The target is a copper chaperone from an Armatimonadota bacterium.

Target sequence: MAVVVFDVPGVRYWSDRDRVERALLDLGAQPEVDVLAPEHRVIVRYDPRRVTAAELAARLVGAGYPPASMAVEGEAVR

Starting antibody Fv, with heavy (HC) and light (LC) chains each numbered sequentially: VH: EVQLQESGPSLVKPSQTLSLTCSVTGDEIKRGKWSWIRKFPGNKLEYMGYIEYSGSTTYHPSLKSRISITRDTSKNQHYLQLSSVTTEDTATYYCANARLHYWGEGTLVTVSA VL: DIVLTQSPATLSVTPGDSVSLSCRASQSVRDALHWYQQKSHESPRLLIKYADELESGIPSRFSGSGSGTDFTLSINSVETEDFGMYFCQQFHQFPATFGGGTKLEIK

Structure prediction before any mutation:
């Protein structure tokens, strides 16, 4: 299992978390998605053999929640 | 199908800590997002807080000094601790997933001297 | 906190009647309004999510409508198993909040 942290400025309301969660779960790899709305942060734990961080980022963009940055496990976030 | 069941004491004295366990069984969602809700006399429901996949917690502002939600994923359990209880904490306590799709049966906790 | 006001508090009907239950939010919750049924000695059961999406396994006589601040749960041809409490609940802002409920009871 791997972890990626996205900075997503568009996540402002708790209802944005539901939209983000549904978008990423529709990808079908069953990632574990935490949405910290006050911090504008999306944390995804996923199986890198089934889905990539880039695919997760692309799904966020497609759902209208483009990330400003991402950090895969151990990388700096900006 | 996910099933949730609350357990713990039904009577707690004022100033003590209320401690409840939620046991999760059924489908293979071993790492879930879990929440606690309580229903006061008079049918008022309060969403107390929840725990994310990462273990990060979010609590109702009125409770945040007294509440702790924790989990043990190896036992498929999550826990509620509410410190310094008063009679106003008398309620039926439910565990649920964070989206409130699956609910436990609820357990009545009475806070009385 | 977003306050949800449900009306009426009690609705007395005969099986076969069609009814509508109201939920009004103190500020916009967009479509993040959900409906639950709770019968005596049971836990709440999700009926409608996101204002108008029928939950899997819920009879089609239940439907929801509305957005923003005004929402309606409709039951077409009430059946005897439908009597109980109905709550609306919003997930737009934390904390999630619930309406005070409408009791649907037999006339």
């Amino acid at each position: 299992m791997a972890v990626v942290v996205f900075d997503v400025p568009g996540v402002r309301y708790w209802s944005d978390r539901d939209r983000v969660e549904r978008a990423l779960l529709d990808l079908g790899a069953q990632p574990e998605v935490d949405v910290l709305a006050p911090e504008h942060r999306v944390i995804v734990r996923y199986d890198p053999r089934r889905v990539t961080a880039a695919e997760l980022a692309a799904r966020l963009v497609g759902a209208g929640y483009p990330p400003a940055s991402m950090a895969v496990e151990g990388e700096a976030v900006r | 199908e996910v099933q949730l069941q609350e357990s713990g004491p039904s009577l707690v004295k004022p100033s003590q800590t209320l401690s409840l366990t939620c046991s999760v069984t059924g489908d293979e969602i071993k790492r879930g997002k879990w929440s606690w809700i309580r229903k006061f006399p008079g049918n008022k429901l309060e969403y107390m807080g929840y725990i994310e996949y990462s273990g990060s917690t979010t609590y109702h502002p009125s409770l945040k000094s007294r509440i702790s939600i924790t989990r043990d994923t190896s036992k498929n359990q999550h826990y509620l601790q509410l410190s310094s209880v008063t009679t106003e904490d008398t309620a039926t306590y439910y565990c649920a997933n964070a989206r409130l799709h699956y609910w436990g049966e609820g357990t009545l906790v009475t806070v009385s001297a | 906190d977003i306050v949800l006001t449900q009306s009426p508090a009690t609705l007395s009907v005969t099986p076969g009647d069609s009814v509508s239950l109201s939920c009004r939010a103190s500020q916009s919750v967009r479509d993040a309004l959900h409906w639950y049924q709770q019968k005596s000695h049971e836990s709440p059961r999700l009926l409608i999510k996101y204002a108008d999406e029928l939950e899997s396994g819920i009879p089609s006589r239940f439907s929801g409508s509305g957005s923003g601040t005004d929402f309606t749960l409709s039951i077409n041809s009430v059946e005897t198993e439908d009597f109980g409490m109905y709550f609306c609940q919003q997930f737009h802002q934390f904390p999630a909040t619930f309406g005070g409920g409408t009791k649907l009871e037999i006339k």

All structures here are modeled, and every binding outcome is a prediction from a computed interface score, not a measurement.

Step 1 combines HC Y53K with LC Y50N and F91V and is predicted to be deleterious. In CDR-H2, Lys53 loses the tyrosine's packing against target Glu32 and Val33, while in CDR-L2, Asn50 lets go of target Asp18 and Arg22. LC Val91 retains its predecessor's contacts, so the missing tyrosines are the likelier cause.

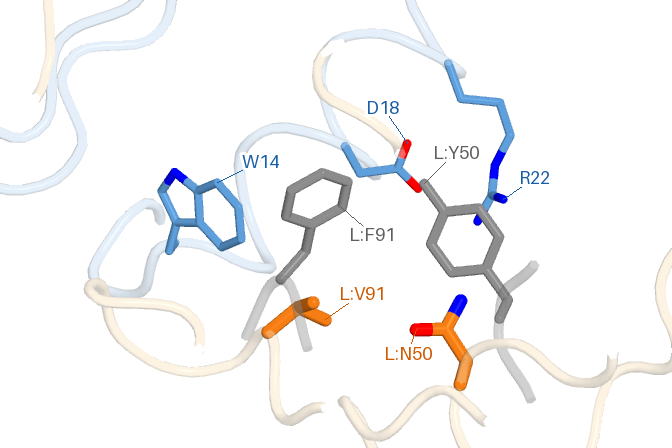
LC F91V and Y50N near target Trp14, Asp18 and Arg22, with old side chains gray, new ones orange and target residues blue. These views use one predicted model apiece and draw its polar contacts as dashes; the text follows the consensus of the predictions, so the two can differ.

Step 2, HC Y53H, S54K and R99G, is predicted to be neutral, so the starting design remains the parent. Salt bridges from HC Arg99 (CDR-H3) to target Asp18 and from HC Arg31 (CDR-H1) to target Glu32 disappear. New ones, from HC Lys54 to target Asp34 and from LC Glu53 to target Arg19, may compensate.

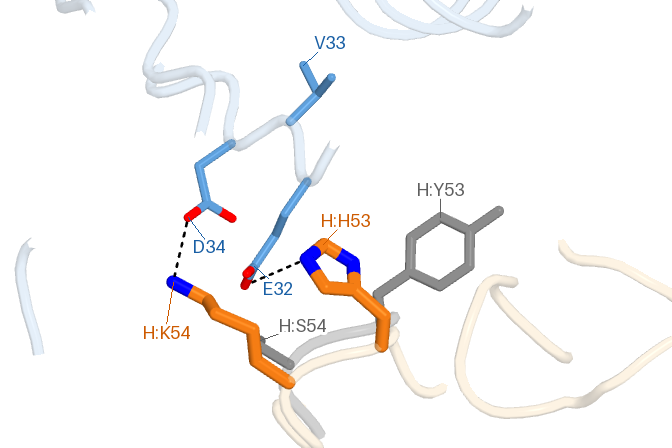
HC Y53H and S54K beside target Glu32, Val33 and Asp34, with the parent superposed on the new pose.

In step 3, HC R31K and R99S give a design that is inferior by the score. HC Lys31 still pairs with target Glu32 but lacks the arginine's packing, and HC Ser99 forfeits the salt bridge to target Asp18. This time no new contact offsets the losses.

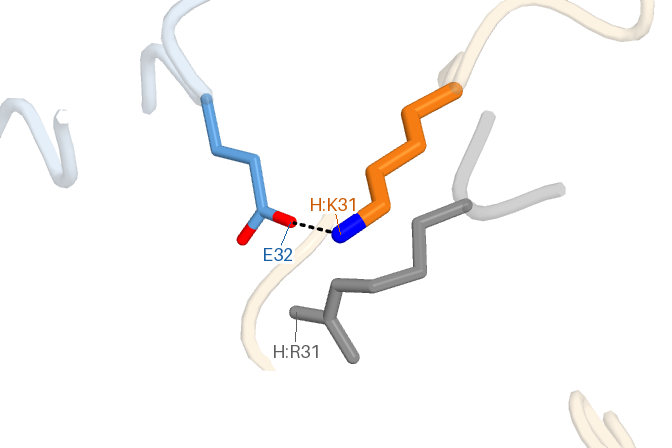
HC R31K beside target Glu32, with the parent overlaid on the new pose.

Step 4 introduces LC H92F and A96S in CDR-L3; the pair is predicted to be beneficial and is carried forward. LC Phe92 gives up a side-chain hydrogen bond to target Ser15 but keeps the backbone bonds to target Trp14 and Ser15. Its less polar ring may better suit target Tyr13, which LC Arg30 now also contacts, having left target Ser15, Asp16 and the like-charged Arg19. LC Ser96 lies against target Trp14, as the alanine did.

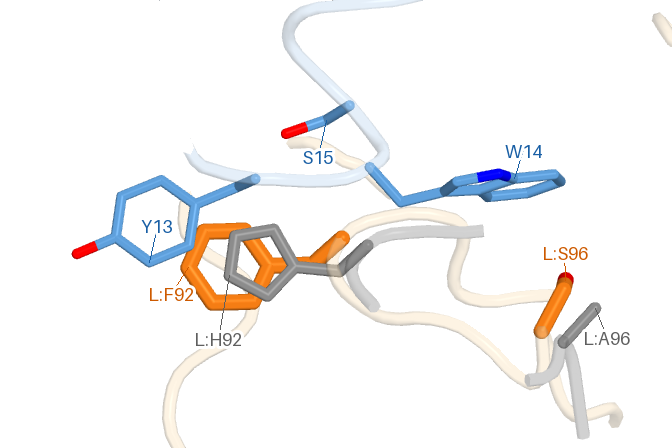
LC H92F and A96S with target Tyr13, Trp14 and Ser15.

Step 5, HC E52Q with LC R30W and F92S, is far inferior by the score. LC Ser92 preserves the backbone hydrogen bonds but no longer covers target Tyr13, although LC Trp30 in CDR-L1 still meets that ring. HC Gln52 exchanges a salt bridge with target Arg17 for a hydrogen bond to the backbone of target Val35, and LC Glu53 separates from target Arg22. Lost packing and lost charge pairs may both contribute.

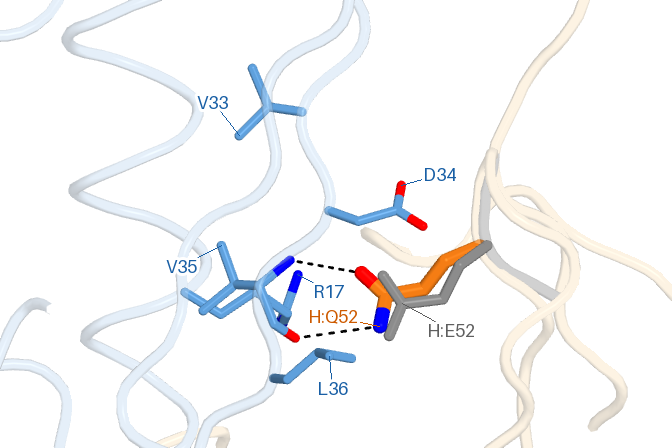
HC E52Q among target Arg17, Val33, Asp34, Val35 and Leu36.

HC E28S, I29S and E52D make up step 6, which is superior by the score and becomes the parent. The two CDR-H1 positions have no persistent target contact before or after. The shorter HC Asp52 loses the salt bridge to target Arg17 and stays near the like-charged target Asp34, while HC Thr58 replaces HC Tyr47 against target Trp14. These contacts do not explain the gain.

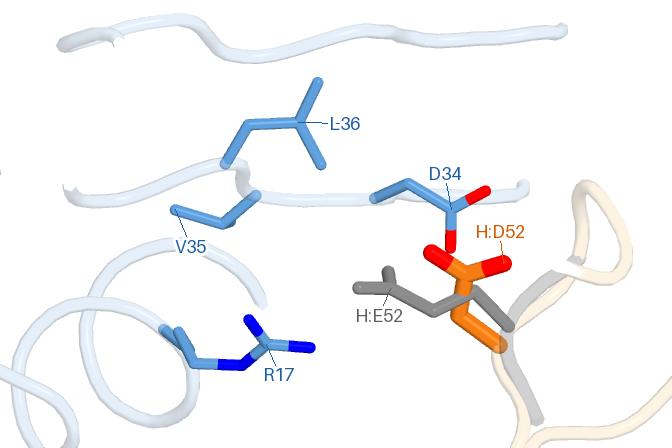
HC E52D among target Arg17, Asp34, Val35 and Leu36.

Step 7 pairs HC A98I with LC Q93T and is predicted to be beneficial, so both are kept. In CDR-H3, Ile98 reaches target Arg17, plausibly filling space that alanine left open, whereas LC Thr93 only grazes target Tyr13 and Trp14. HC Lys33 also gains a salt bridge to target Asp34, and target Trp14 recovers its packing with HC Tyr47 and its hydrogen bond with HC Tyr50.

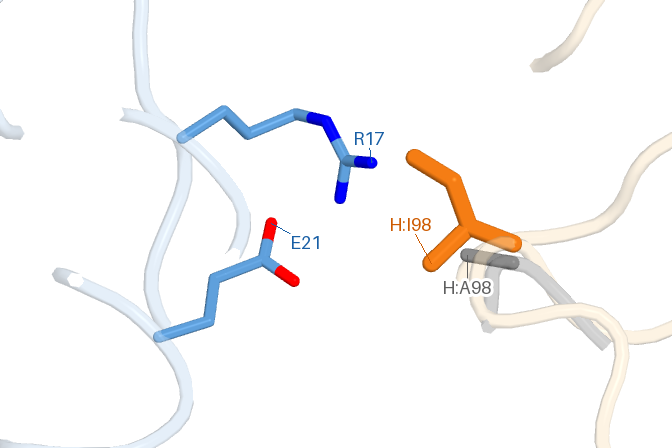
HC A98I near target Arg17 and Glu21.

Step 8, HC D52N and R99L with LC F94I, is predicted to be strongly deleterious. In the parent, HC Arg99 now pairs with both Asp18 and Glu21 on the target helix, which leucine cannot do. The bridge from HC Lys33 to target Asp34 also goes. Because HC Asn52 and LC Ile94 keep their packing partners, lost charge pairing is a plausible explanation.

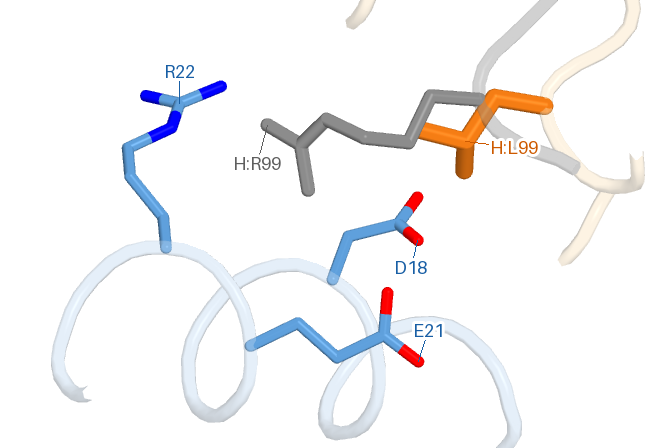
HC R99L facing target Asp18, Glu21 and Arg22.

With HC Y53T and LC F91L and F92L, step 9 is far inferior by the score. HC Thr53 hydrogen-bonds to target Asp34 but packs against less of that strand, and LC Leu91 loses contact with target Asp18. The backbone hydrogen bonds survive at all three positions, suggesting that the broad aromatic surfaces matter in themselves.

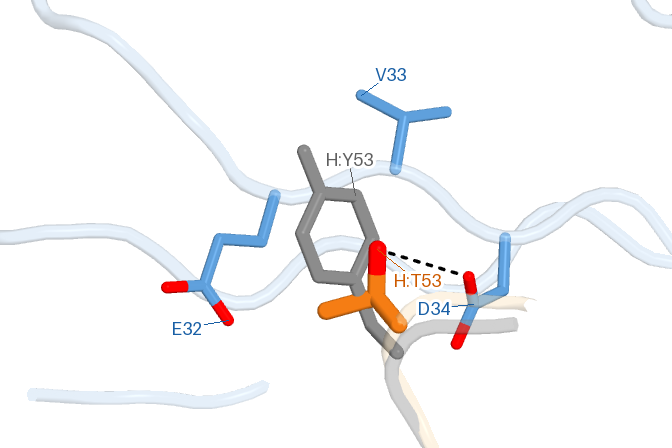
HC Y53T along target Glu32, Val33 and Asp34.

Step 10 tests LC F92L with the reversion LC T93Q and is predicted to be deleterious. LC Leu92 still meets target Tyr13 and LC Gln93 remains peripheral, but the neighboring LC Phe91 loses target Asp18. Leucine may seat the loop less well than phenylalanine, though the two edits cannot be separated.

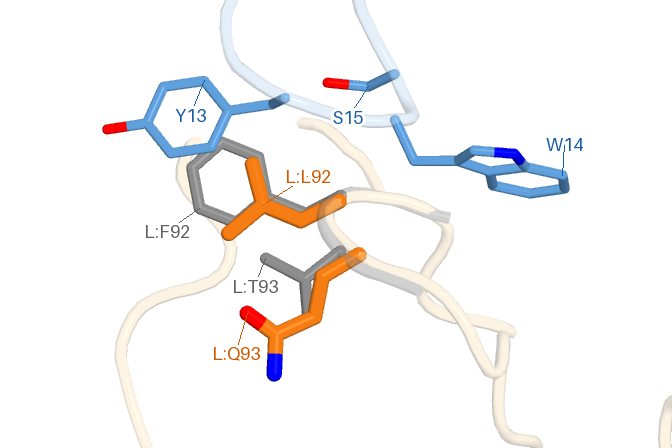
LC F92L and T93Q with target Tyr13, Trp14 and Ser15.

In step 11, HC Y50M and R99Y are together predicted to be strongly deleterious. HC Met50 rests against target Trp14 without the tyrosine's hydrogen bond. HC Tyr99 contacts target Asp18 and Glu21 and hydrogen-bonds to the latter, but has no charge to offer them. Packing of HC Ile98 on target Arg17 and of HC Tyr47 and LC Ser96 on target Trp14 also vanishes, suggesting a looser fit at both sites.

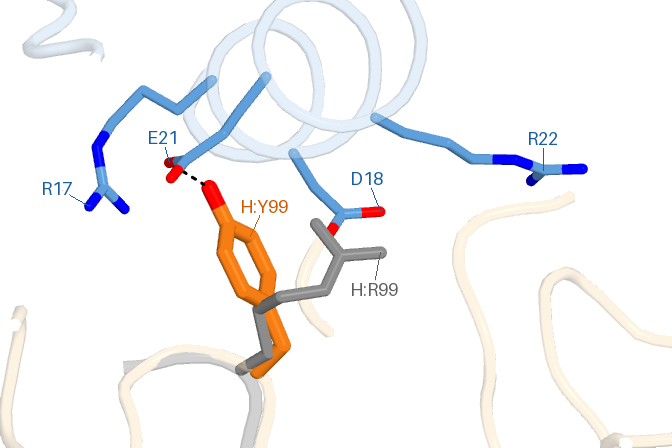
HC R99Y facing target Arg17, Asp18, Glu21 and Arg22.

Step 12, HC K33N with LC R30Y, is far inferior by the score. In CDR-H1, Lys33 links the target's helix and strand through salt bridges to Glu21 and Asp34 and a hydrogen bond to the Val33 backbone. The short, neutral asparagine makes none of these. LC Arg30 only brushes the target in the parent, so the lysine probably accounts for most of the decline.

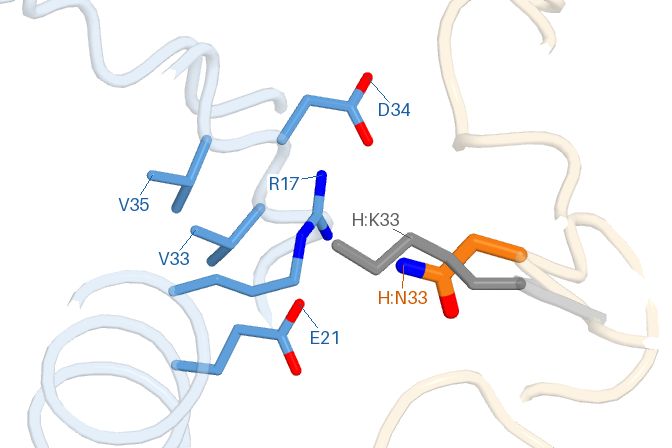
HC K33N among target Arg17, Glu21, Val33, Asp34 and Val35.

LC D31E and Y50R, in step 13, are predicted to be neutral and are not retained. LC Glu31 maintains the salt bridge to target Arg19. LC Arg50 turns a hydrogen bond with target Asp18 into a salt bridge, but places positive charge beside target Arg22, which loses its partner LC Glu53. Gain and cost appear to cancel.

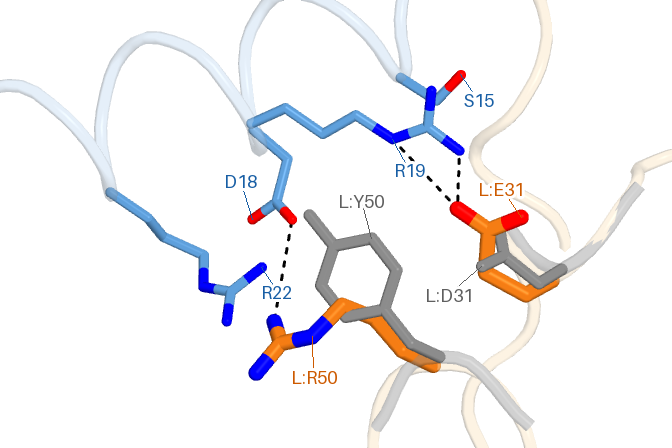
LC Y50R and D31E near target Ser15, Asp18, Arg19 and Arg22.

Step 14 combines HC S29T with LC F92I and is inferior by the score. HC Thr29 scarcely reaches the target. LC Ile92 stays against target Tyr13 but loses the backbone hydrogen bond to target Ser15, and LC Phe91 and Ser96 each lose packing. A side chain branched so near the backbone may distort CDR-L3.

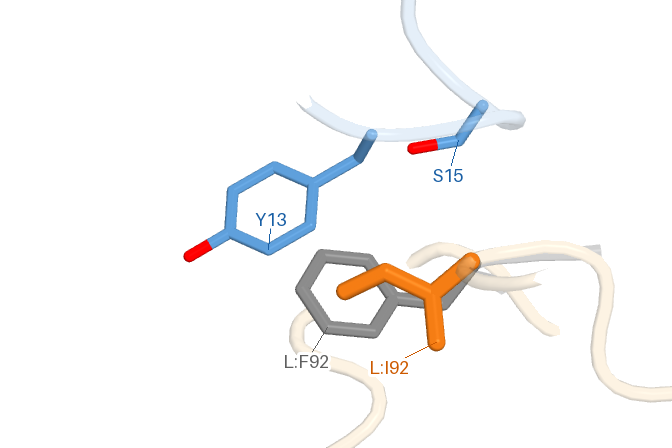
LC F92I beside target Tyr13 and Ser15.

Step 15, HC R31F and S54D with LC F94L, is predicted to be strongly deleterious. HC Phe31 cannot form the salt bridge to target Glu32. HC Asp54 trades a backbone hydrogen bond for likely repulsion from target Asp34, and HC Lys33 releases the same strand. LC Leu94 remains against target Trp14, and new salt bridges elsewhere apparently fail to compensate.

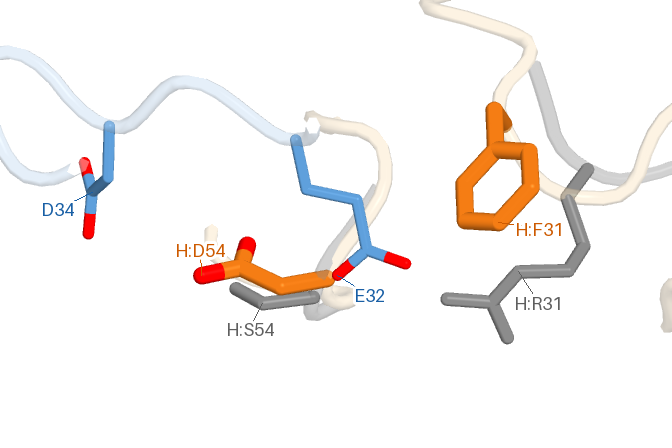
HC R31F and S54D near target Glu32 and Asp34, with the parent superposed on the new pose.

The best design overall is that of step 7, carrying HC E28S, I29S, E52D and A98I and LC H92F, Q93T and A96S. It is far superior to the start by the score, and its interface is modeled with confidence.

Final design: VH: EVQLQESGPSLVKPSQTLSLTCSVTGDSSKRGKWSWIRKFPGNKLEYMGYIDYSGSTTYHPSLKSRISITRDTSKNQHYLQLSSVTTEDTATYYCANIRLHYWGEGTLVTVSA VL: DIVLTQSPATLSVTPGDSVSLSCRASQSVRDALHWYQQKSHESPRLLIKYADELESGIPSRFSGSGSGTDFTLSINSVETEDFGMYFCQQFFTFPSTFGGGTKLEIK

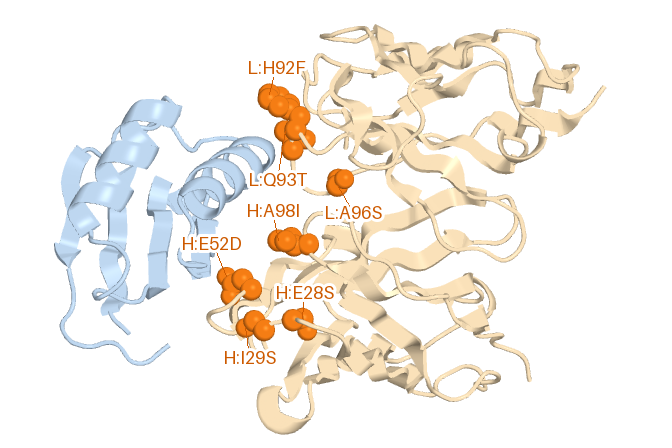
The final complex, with the target pale blue, the binder pale orange and side chains that differ from the start as orange spheres.

The predictions favor a binder that surrounds target Tyr13 and Trp14 with aromatic side chains, namely LC Phe91, Phe92 and Phe94 and HC Tyr47 and Tyr50, while CDR-L3 hydrogen-bonds to the target backbone. HC Tyr53 covers the target strand, and hydrophobic HC Ile98 lies against target Arg17. The target's acidic residues call for positive partners: HC Lys33 most clearly, along with HC Arg31 and Arg99, although losing the arginines' salt bridges is tolerated in one variant that forms others. Acidic LC Asp31 and Glu53 complement target Arg19 and Arg22.

The predictions disfavor replacing these aromatics with aliphatic or small polar residues, removing salt bridges without compensation, and adding negative charge at HC position 54 beside target Asp34. Since every step changes several residues, each preference at a single position remains an inference.